Substitutions in a minibinder against a Chloroflexota protein

The target is a pyridoxamine 5'-phosphate oxidase N-terminal domain-containing protein from Chloroflexota.

Target sequence: MPGLSNHQIELLKEPHIAQFVTLMDDGSPQISPVWIDTDGINVLVNSALGRLKTNNIERDSRVAVGVYDPANAYSRVVNITGTVTRITQDGADEHINFLAKKYLNTEEYEGRNIQDTRVIIVIKPDRITGI

Starting binder sequence: ITAEDLAENIDRAARLMERFEEVWREQGKGFADSFREGGEELRRLARAVRDTGNAERYEAEFAELLDQVPA

Backbone model:
């Protein structure tokens, strides 16, 4: 099982928009922007039940994630082919508030107006590439 | 879901994109125009839902646009 290097962990902890690829029911790829995080082993995405990406991964756990630092796009990049191993509501509300601080410098995620149930998508890296 | 309920959900997504635009522009980050454009498209969709009174017609388009909101 590949592991994230320290600089890849740093990149995933920084407030960059990541691209998240899931598979539609016909097998075609779907890409969407996400806030990204890591626990040092897995990649973490916070989203909501009922979103297209969430429905896709409930059907097919194969995913890909890409993130780079726009100020250093040639030298600070990580691309991950992964498998969703868990979709959980446990801690998801706290996690989206943490991400709101990271990305928007607010204490709480204000997008609750969309009437969503938050989930953490846990992604096991199967292959890691990038610099 | 009623047309008004759908349109309000779409407007809520638009407001979040407009918040992203504000934050990214204040910090000098790229993509602020893309967030603005996404918000504008969501607002147009909400108007179409209200004008037609037809939630079913627009649910799939909303699902695709909502998936483009980073959170």
């Amino acid at each position: 099982m590949p592991g994230l290097s320290n600089h890849q962990i740093e990149l995933l902890k920084e407030p960059h928009i990541a691209q998240f690829v899931t598979l539609m029911d016909d097998g075609s790829p779907q890409i969407s922007p996400v806030w990204i995080d890591t626990d040092g082993i897995n990649v973490l995405v916070n989203s909501a039940l009922g979103r297209l990406k969430t429905n896709n991964i409930e059907r097919d756990s194969r995913v890909a994630v890409g993130v780079y630092d726009p100020a250093n796009a040639y030298s600070r990049v990580v691309n991950i082919t992964g498998t969703v191993t868990r979709i959980t509501q446990d801690g998801a509300d706290e996690h989206i508030n943490f991400l709101a601080k990271k990305y928007l410098n607010t204490e709480e995620y204000e997008g609750r107006n969309i009437q969503d149930t938050r989930v953490i998508i846990v992604i096991k890296p199967d292959r890691i590439t990038g610099i | 879901i009623t047309a008004e309920d759908l349109a309000e959900n779409i407007d809520r997504a638009a407001r979040l994109m407009e918040r992203f635009e504000e934050v990214w522009r204040e910090q000098g980050k790229g993509f602020a125009d893309s967030f603005r454009e996404g918000g504008e498209e969501l607002r147009r969709l909400a108007r179409a839902v209200r004008d037609t009174g037809n939630a079913e017609r627009y649910e799939a388009e909303f699902a695709e646009l909502l998936d483009q909101v980073p959170a």

All structures here are predicted, and the binding outcomes are computed from them rather than measured.

1. Would the binder substitutions L16→F and A71→L together count as affinity-maturing? Prediction: No, they erode affinity. In the starting binder, L16 on helix 1 rests against target Y109, G111 and I114. The terminal A71 touches target W35 and Y109, and its backbone hydrogen-bonds to target R118. The variant cannot be placed reliably on the target. Extra bulk may be the trouble, but neither substitution can be singled out. The starting binder remains the working design.

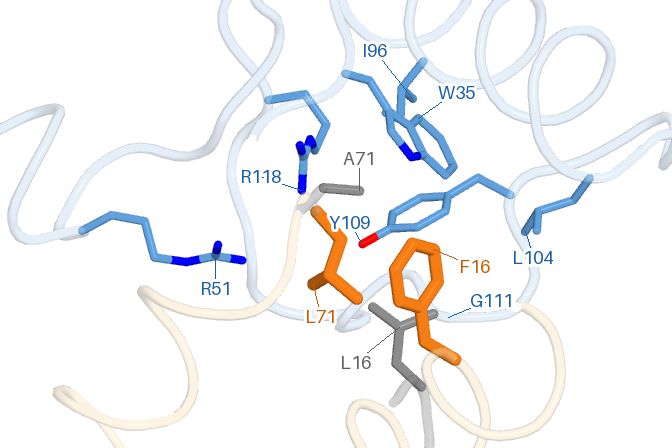
L16→F and A71→L, with old side chains in gray, new ones in orange, and target residues including W35, Y109, G111 and R118 in blue. Only one of the repeated predictions is pictured each time, with dashes for its possible hydrogen bonds; the text goes by what most predictions agree on, which may be fewer bonds.

2. Should D67→S be avoided? Prediction: Not necessarily; it is about neutral. On binder helix 3, D67 forms a salt bridge with target K53 and hydrogen-bonds to target Q30 and the backbone of L52 and K53. The shorter, uncharged serine only grazes this patch. The contacts do not explain why losing so much costs so little. The working design keeps D67.

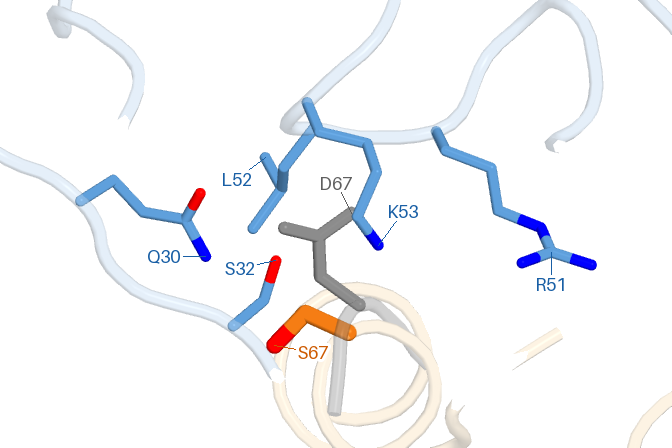
D67→S beside target Q30, L52 and K53.

3. Would R12→S hurt how the binder sticks to the target? Prediction: No, likely no real effect. On binder helix 1, R12 lies along target N113, I114 and Q115 and hydrogen-bonds to the N113 backbone. With serine the binder shifts, and this position meets target G111 and the R112 backbone. Binder E8 and N9 pick up contacts with target I114, which may compensate. R12 stays.

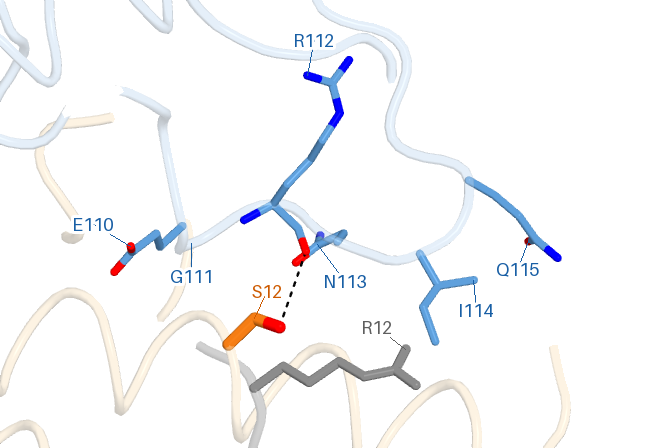
R12→S beside the target loop from E110 to Q115.

4. Is binding increased, decreased or unchanged by L16→V? Prediction: Increased, by a large margin. Leucine touches target Y109, G111 and I114, while the smaller valine keeps only Y109. The binder repositions, giving up a few contacts as its D5 and E8 settle against target I114 and its N9 against target N113. A compact side chain plausibly lets helix 1 sit better along this target loop. V16 enters the working design.

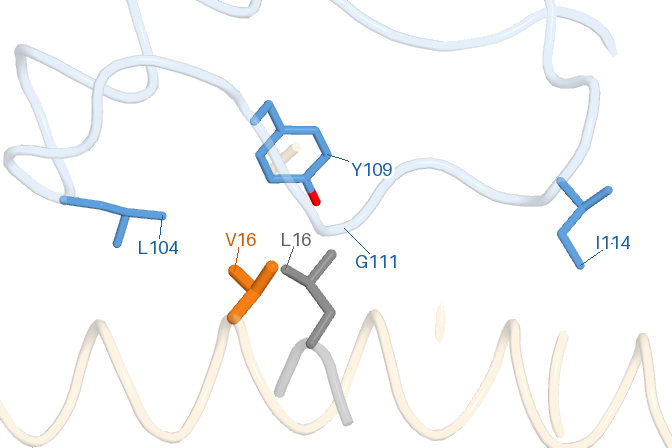
L16→V with target L104, Y109, G111 and I114.

5. Does R19→E make the binder less effective at binding the target? Prediction: Yes, far less effective. On binder helix 1, R19 leans on target L104 and hydrogen-bonds to its backbone. Glutamate still touches that leucine but loses the bond, as expected of a side chain that cannot donate to a backbone carbonyl. The reversed charge may add to the cost. R19 stays.

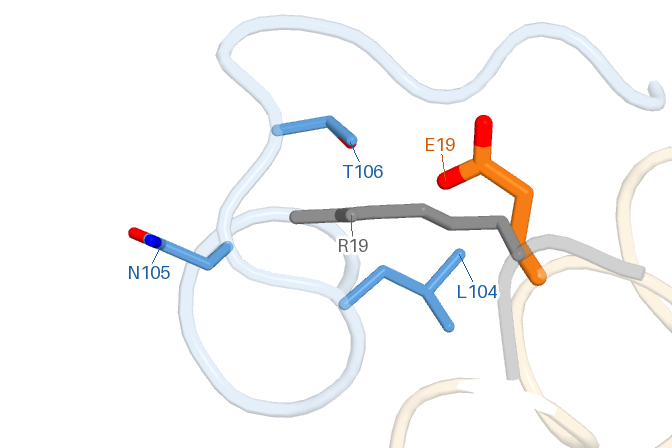
R19→E beside target L104, N105 and T106.

6. Does the F62→D design retain less affinity than the working design? Prediction: Yes, much less. On binder helix 3, F62 only brushes target N113, and aspartate makes no lasting target contact. Yet binder D5, E8 and N9 lose interactions with target I114, while some contacts form elsewhere. Replacing a large hydrophobic ring with a charge may disturb the binder's own packing, and with it the placement of helix 1. F62 is retained.

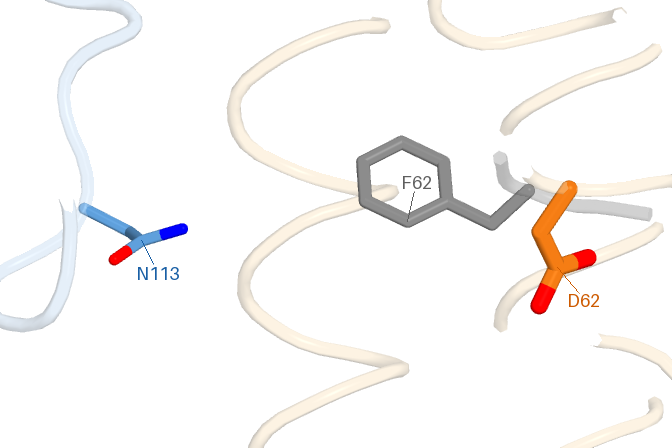
F62→D near target N113.

7. Would N9→Q be considered affinity-maturing? Prediction: No, it erodes affinity sharply. On binder helix 1, N9 sits against target N113 and hydrogen-bonds to the backbone of target I114. Glutamine keeps the first contact but not the bond, and binder D5 and E8 come away from target I114. Both side chains carry an amide, so the extra methylene probably puts it out of position. N9 stays.

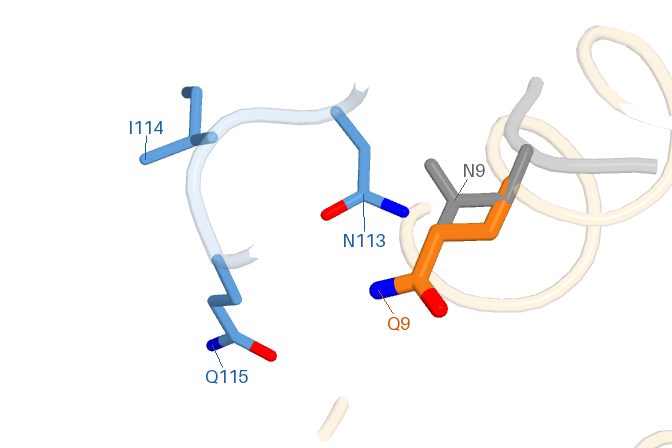
N9→Q beside target N113, I114 and Q115.

8. Should R19→H be avoided? Prediction: Yes, binding drops. Histidine preserves both of arginine's interactions with target L104, including the backbone hydrogen bond, but binder V23 loses touch with that leucine. Keeping the bond may be why histidine costs less than glutamate, while arginine's reach or positive charge seems to add something more. The working design keeps R19.

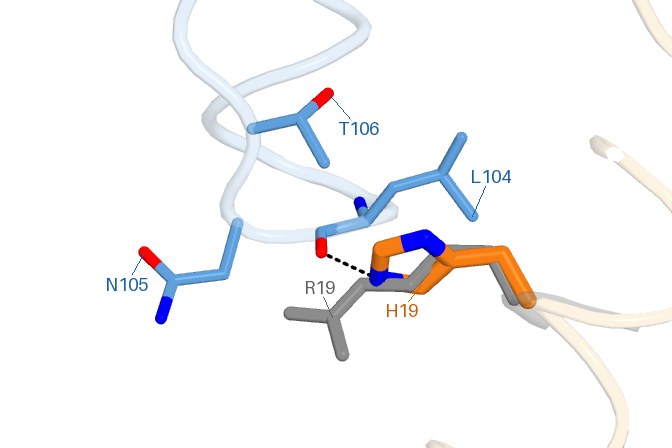
R19→H beside target L104, N105 and T106.

9. Would L66→Y weaken the binder's hold on the target? Prediction: No, likely no real effect. On binder helix 3, L66 rests against target R51. Tyrosine keeps that contact, reaches target N113, and hydrogen-bonds to target R118 and the G111 backbone, while its own backbone bonds to target R51. Burying polar groups costs them their bonds to water, which may offset these additions. The substitution is not carried forward.

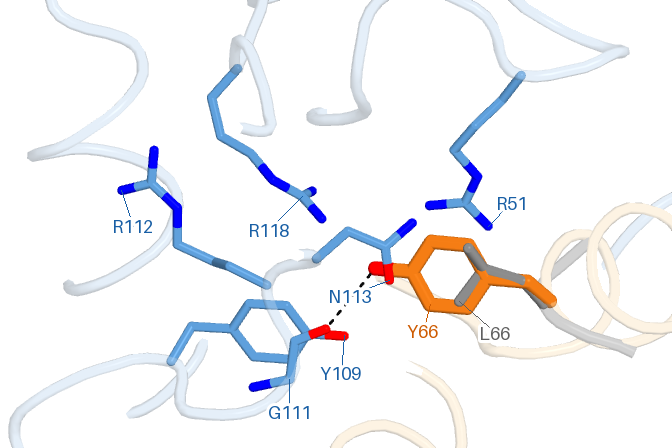
L66→Y among target R51, G111, N113 and R118.

10. Does W24→D leave binding increased, decreased or unchanged? Prediction: Essentially unchanged. In the working design, W24 on helix 1 has no consistent contact with the target, and neither does the aspartate that replaces it. That probably explains the tolerance for so different a side chain, even though binder F20 loses contact with target Y103. W24 stays.

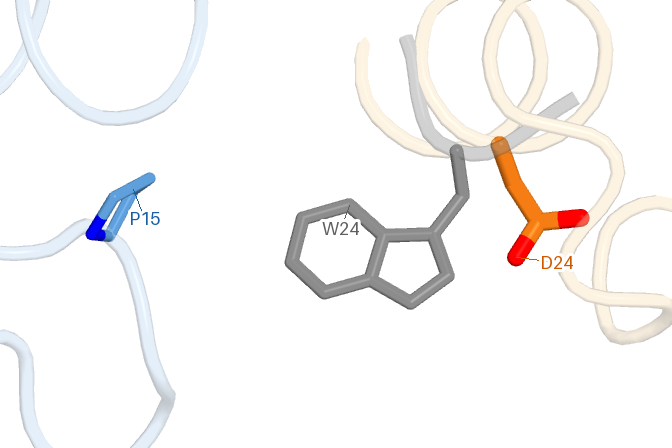
W24→D near target P15.

11. Does N54→D render the binder less effective? Prediction: No, it binds about equally well. Position 54 lies in a binder loop away from the interface, where neither residue engages the target. Binder F20 again parts from target Y103 at no evident cost, which suggests that this contact is dispensable. N54 is kept.

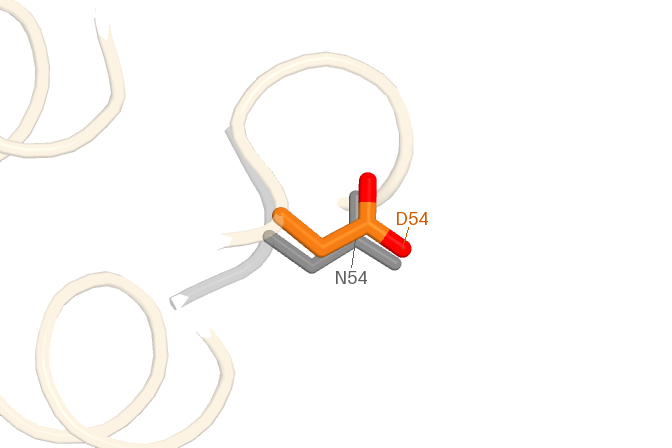
N54→D, with no target residue close enough to be drawn.

12. Does the design with F20→W and L66→M retain less affinity than the working design? Prediction: Yes, far less. On binder helix 1, F20 nestles against target I17, Y103 and L104, whereas tryptophan meets L104 and Y109. Methionine keeps leucine's contact with target R51 and adds a hydrogen bond through its own backbone. The binder shifts, pulling its D5 and E8 off target I114 and its N9 off target N113. The larger ring may displace helix 1, but the two effects cannot be separated. Neither substitution is kept.

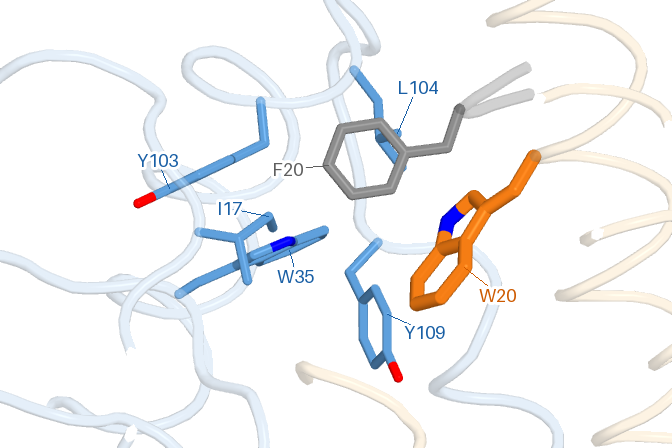
F20→W among target I17, W35, Y103, L104 and Y109.

13. Would L66→R with D67→E count as affinity-maturing? Prediction: Yes, the pair matures affinity. Like leucine, arginine lies against target R51, and it adds hydrogen bonds to target Y109 and the G111 backbone despite the nearby positive charges of target R51 and R118. Glutamate keeps aspartate's bond to target Q30 and salt bridge with target K53. Perhaps through its longer reach, it also fits against target L52 and K53 and bonds to their backbone. Either substitution or both could be responsible, and both join the working design.

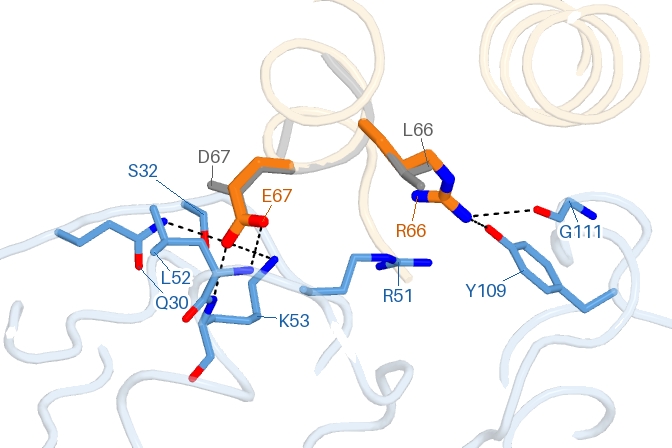
L66→R and D67→E with target Q30, R51, L52, K53, Y109 and G111.

14. Should W24→D be avoided in this new working design? Prediction: Not necessarily; it is roughly neutral. Binder W24 now just grazes target I17, and aspartate has no stable target contact. Binder F35 also leaves target I17, while binder F20 reaches target W35. Position 24 again appears to contribute little, and the working design is unchanged.

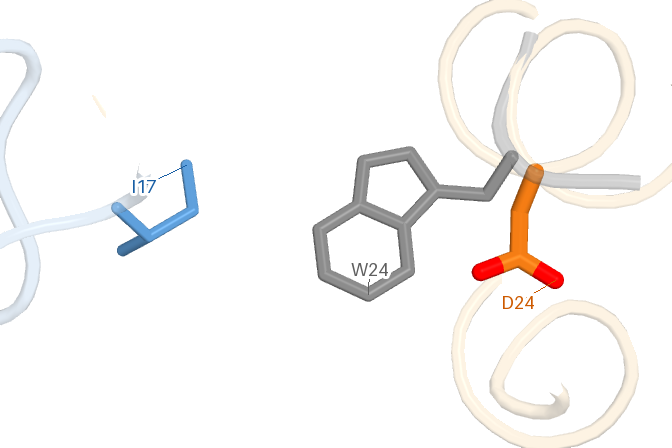
W24→D near target I17.

15. Would R66→K with Q68→D hurt how the binder sticks? Prediction: Yes, the pair is expected to hurt. Lysine keeps the contact with target R51 and the bond to the target G111 backbone, but lacks arginine's bond to target Y109. Position 68 on binder helix 3 only skims the target near P33 with either residue. Binder F20 and F35 also lose contact with target I17. Arginine's branched tip may bridge two partners better, though the added negative charge at 68 could also matter. Both substitutions are dropped.

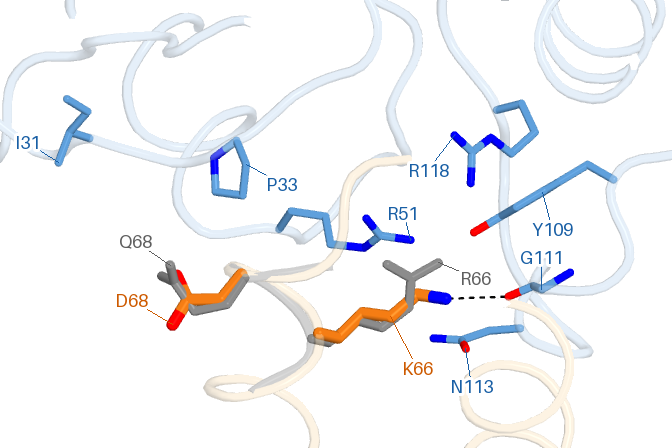
R66→K and Q68→D with target I31, P33, R51, Y109 and G111.

16. Is binding increased, decreased or unchanged by N9→E together with F20→L? Prediction: About unchanged. Glutamate hydrogen-bonds to target N113, but loses asparagine's bond to the target I114 backbone and sits near the negative target D116. Binder D5 and E8 lose target I114 as well. Of phenylalanine's target contacts, I17, Y103 and L104, leucine keeps only the last. A flat result for a pair can mean two neutral effects or two opposing ones. The pair is not adopted.

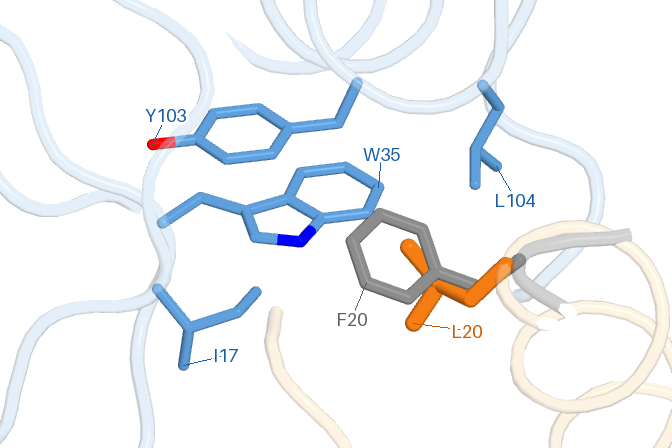
F20→L among target I17, W35, Y103 and L104.

17. Does F20→L alone make the binder less effective? Prediction: No, it binds more effectively. Leucine again touches only target L104, giving up I17 and Y103, and a few contacts disappear elsewhere. The contacts do not account for the gain, though a smaller hydrophobic side chain may fit more easily. Design 16 differs from this one only by N9→E, so that substitution appears to cancel the benefit. L20 enters the working design.

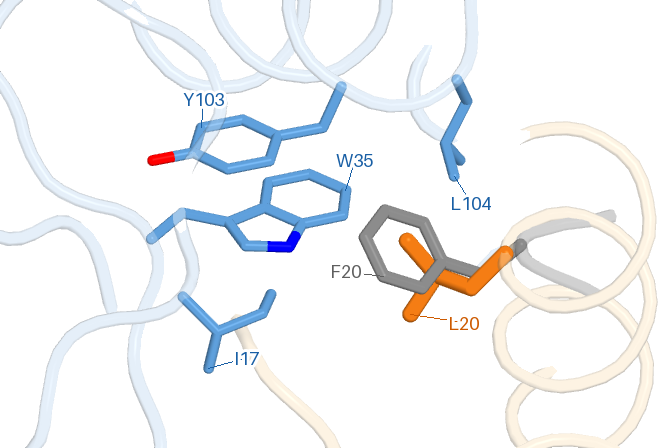
F20→L with target I17, W35, Y103 and L104.

18. Does the P70→W design retain less affinity than the working design? Prediction: Yes, it retains less. In the binder's C-terminal tail, P70 lies against target V34 and W35. Tryptophan touches target I17, P33 and W35, and binder R19 and R66 each gain a contact. These additions do not explain the decline; proline's rigid ring may help hold the tail in a suitable shape. P70 stays.

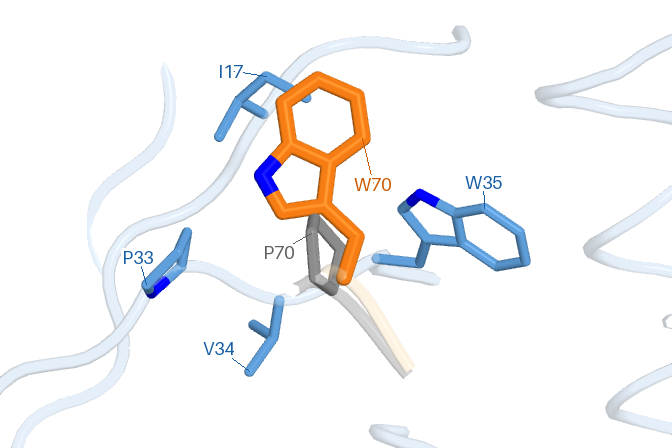
P70→W beside target I17, P33, V34 and W35.

The best of the series is design 17, which carries L16→V, F20→L, L66→R and D67→E. Its interface is modelled with confidence, and it is predicted to bind far better than the starting binder.

Final binder sequence: ITAEDLAENIDRAARVMERLEEVWREQGKGFADSFREGGEELRRLARAVRDTGNAERYEAEFAELREQVPA

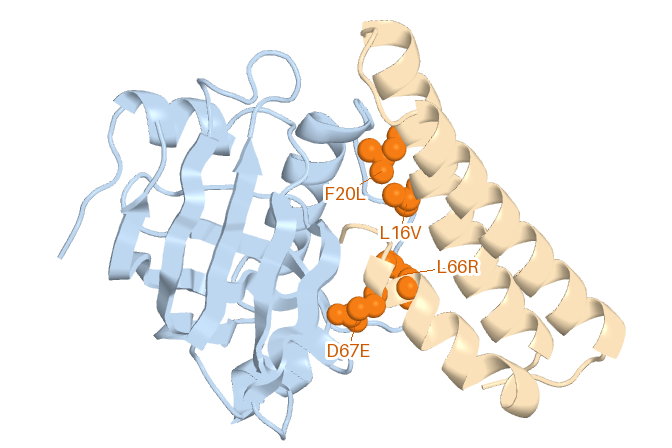
The final complex, with the target in pale blue, the binder in pale orange, and side chains that differ from the start as orange spheres.

For this target, the predictions favor a binder whose helix 1 runs from target N113 and I114, past Y109, to L104. Binder position 9 does best as asparagine, which bonds to the target I114 backbone while binder D5 and E8 rest against the same residue. Position 19 does best as arginine, bonding to the target L104 backbone. Modestly sized hydrophobic side chains suit positions 16 and 20, with valine at 16 giving a large predicted gain and leucine at 20 a further one.

At the binder's other end, the predictions favor R66 and E67 as a pair, the arginine bridging target Y109 and G111 and the glutamate engaging target Q30, L52 and K53. They also favor keeping binder P70 against target V34 and W35, and keeping binder F62 despite its marginal contact. Binder positions 24 and 54 tolerate aspartate.

The predictions argue against glutamine or glutamate at binder position 9, glutamate or histidine at 19, aspartate at 62 and tryptophan at 70. They also disfavor the pairs L16→F with A71→L, F20→W with L66→M, and R66→K with Q68→D. Across the series, side-chain fit and well-placed hydrogen bonds to the target's backbone appear to matter more than added bulk or extra contacts.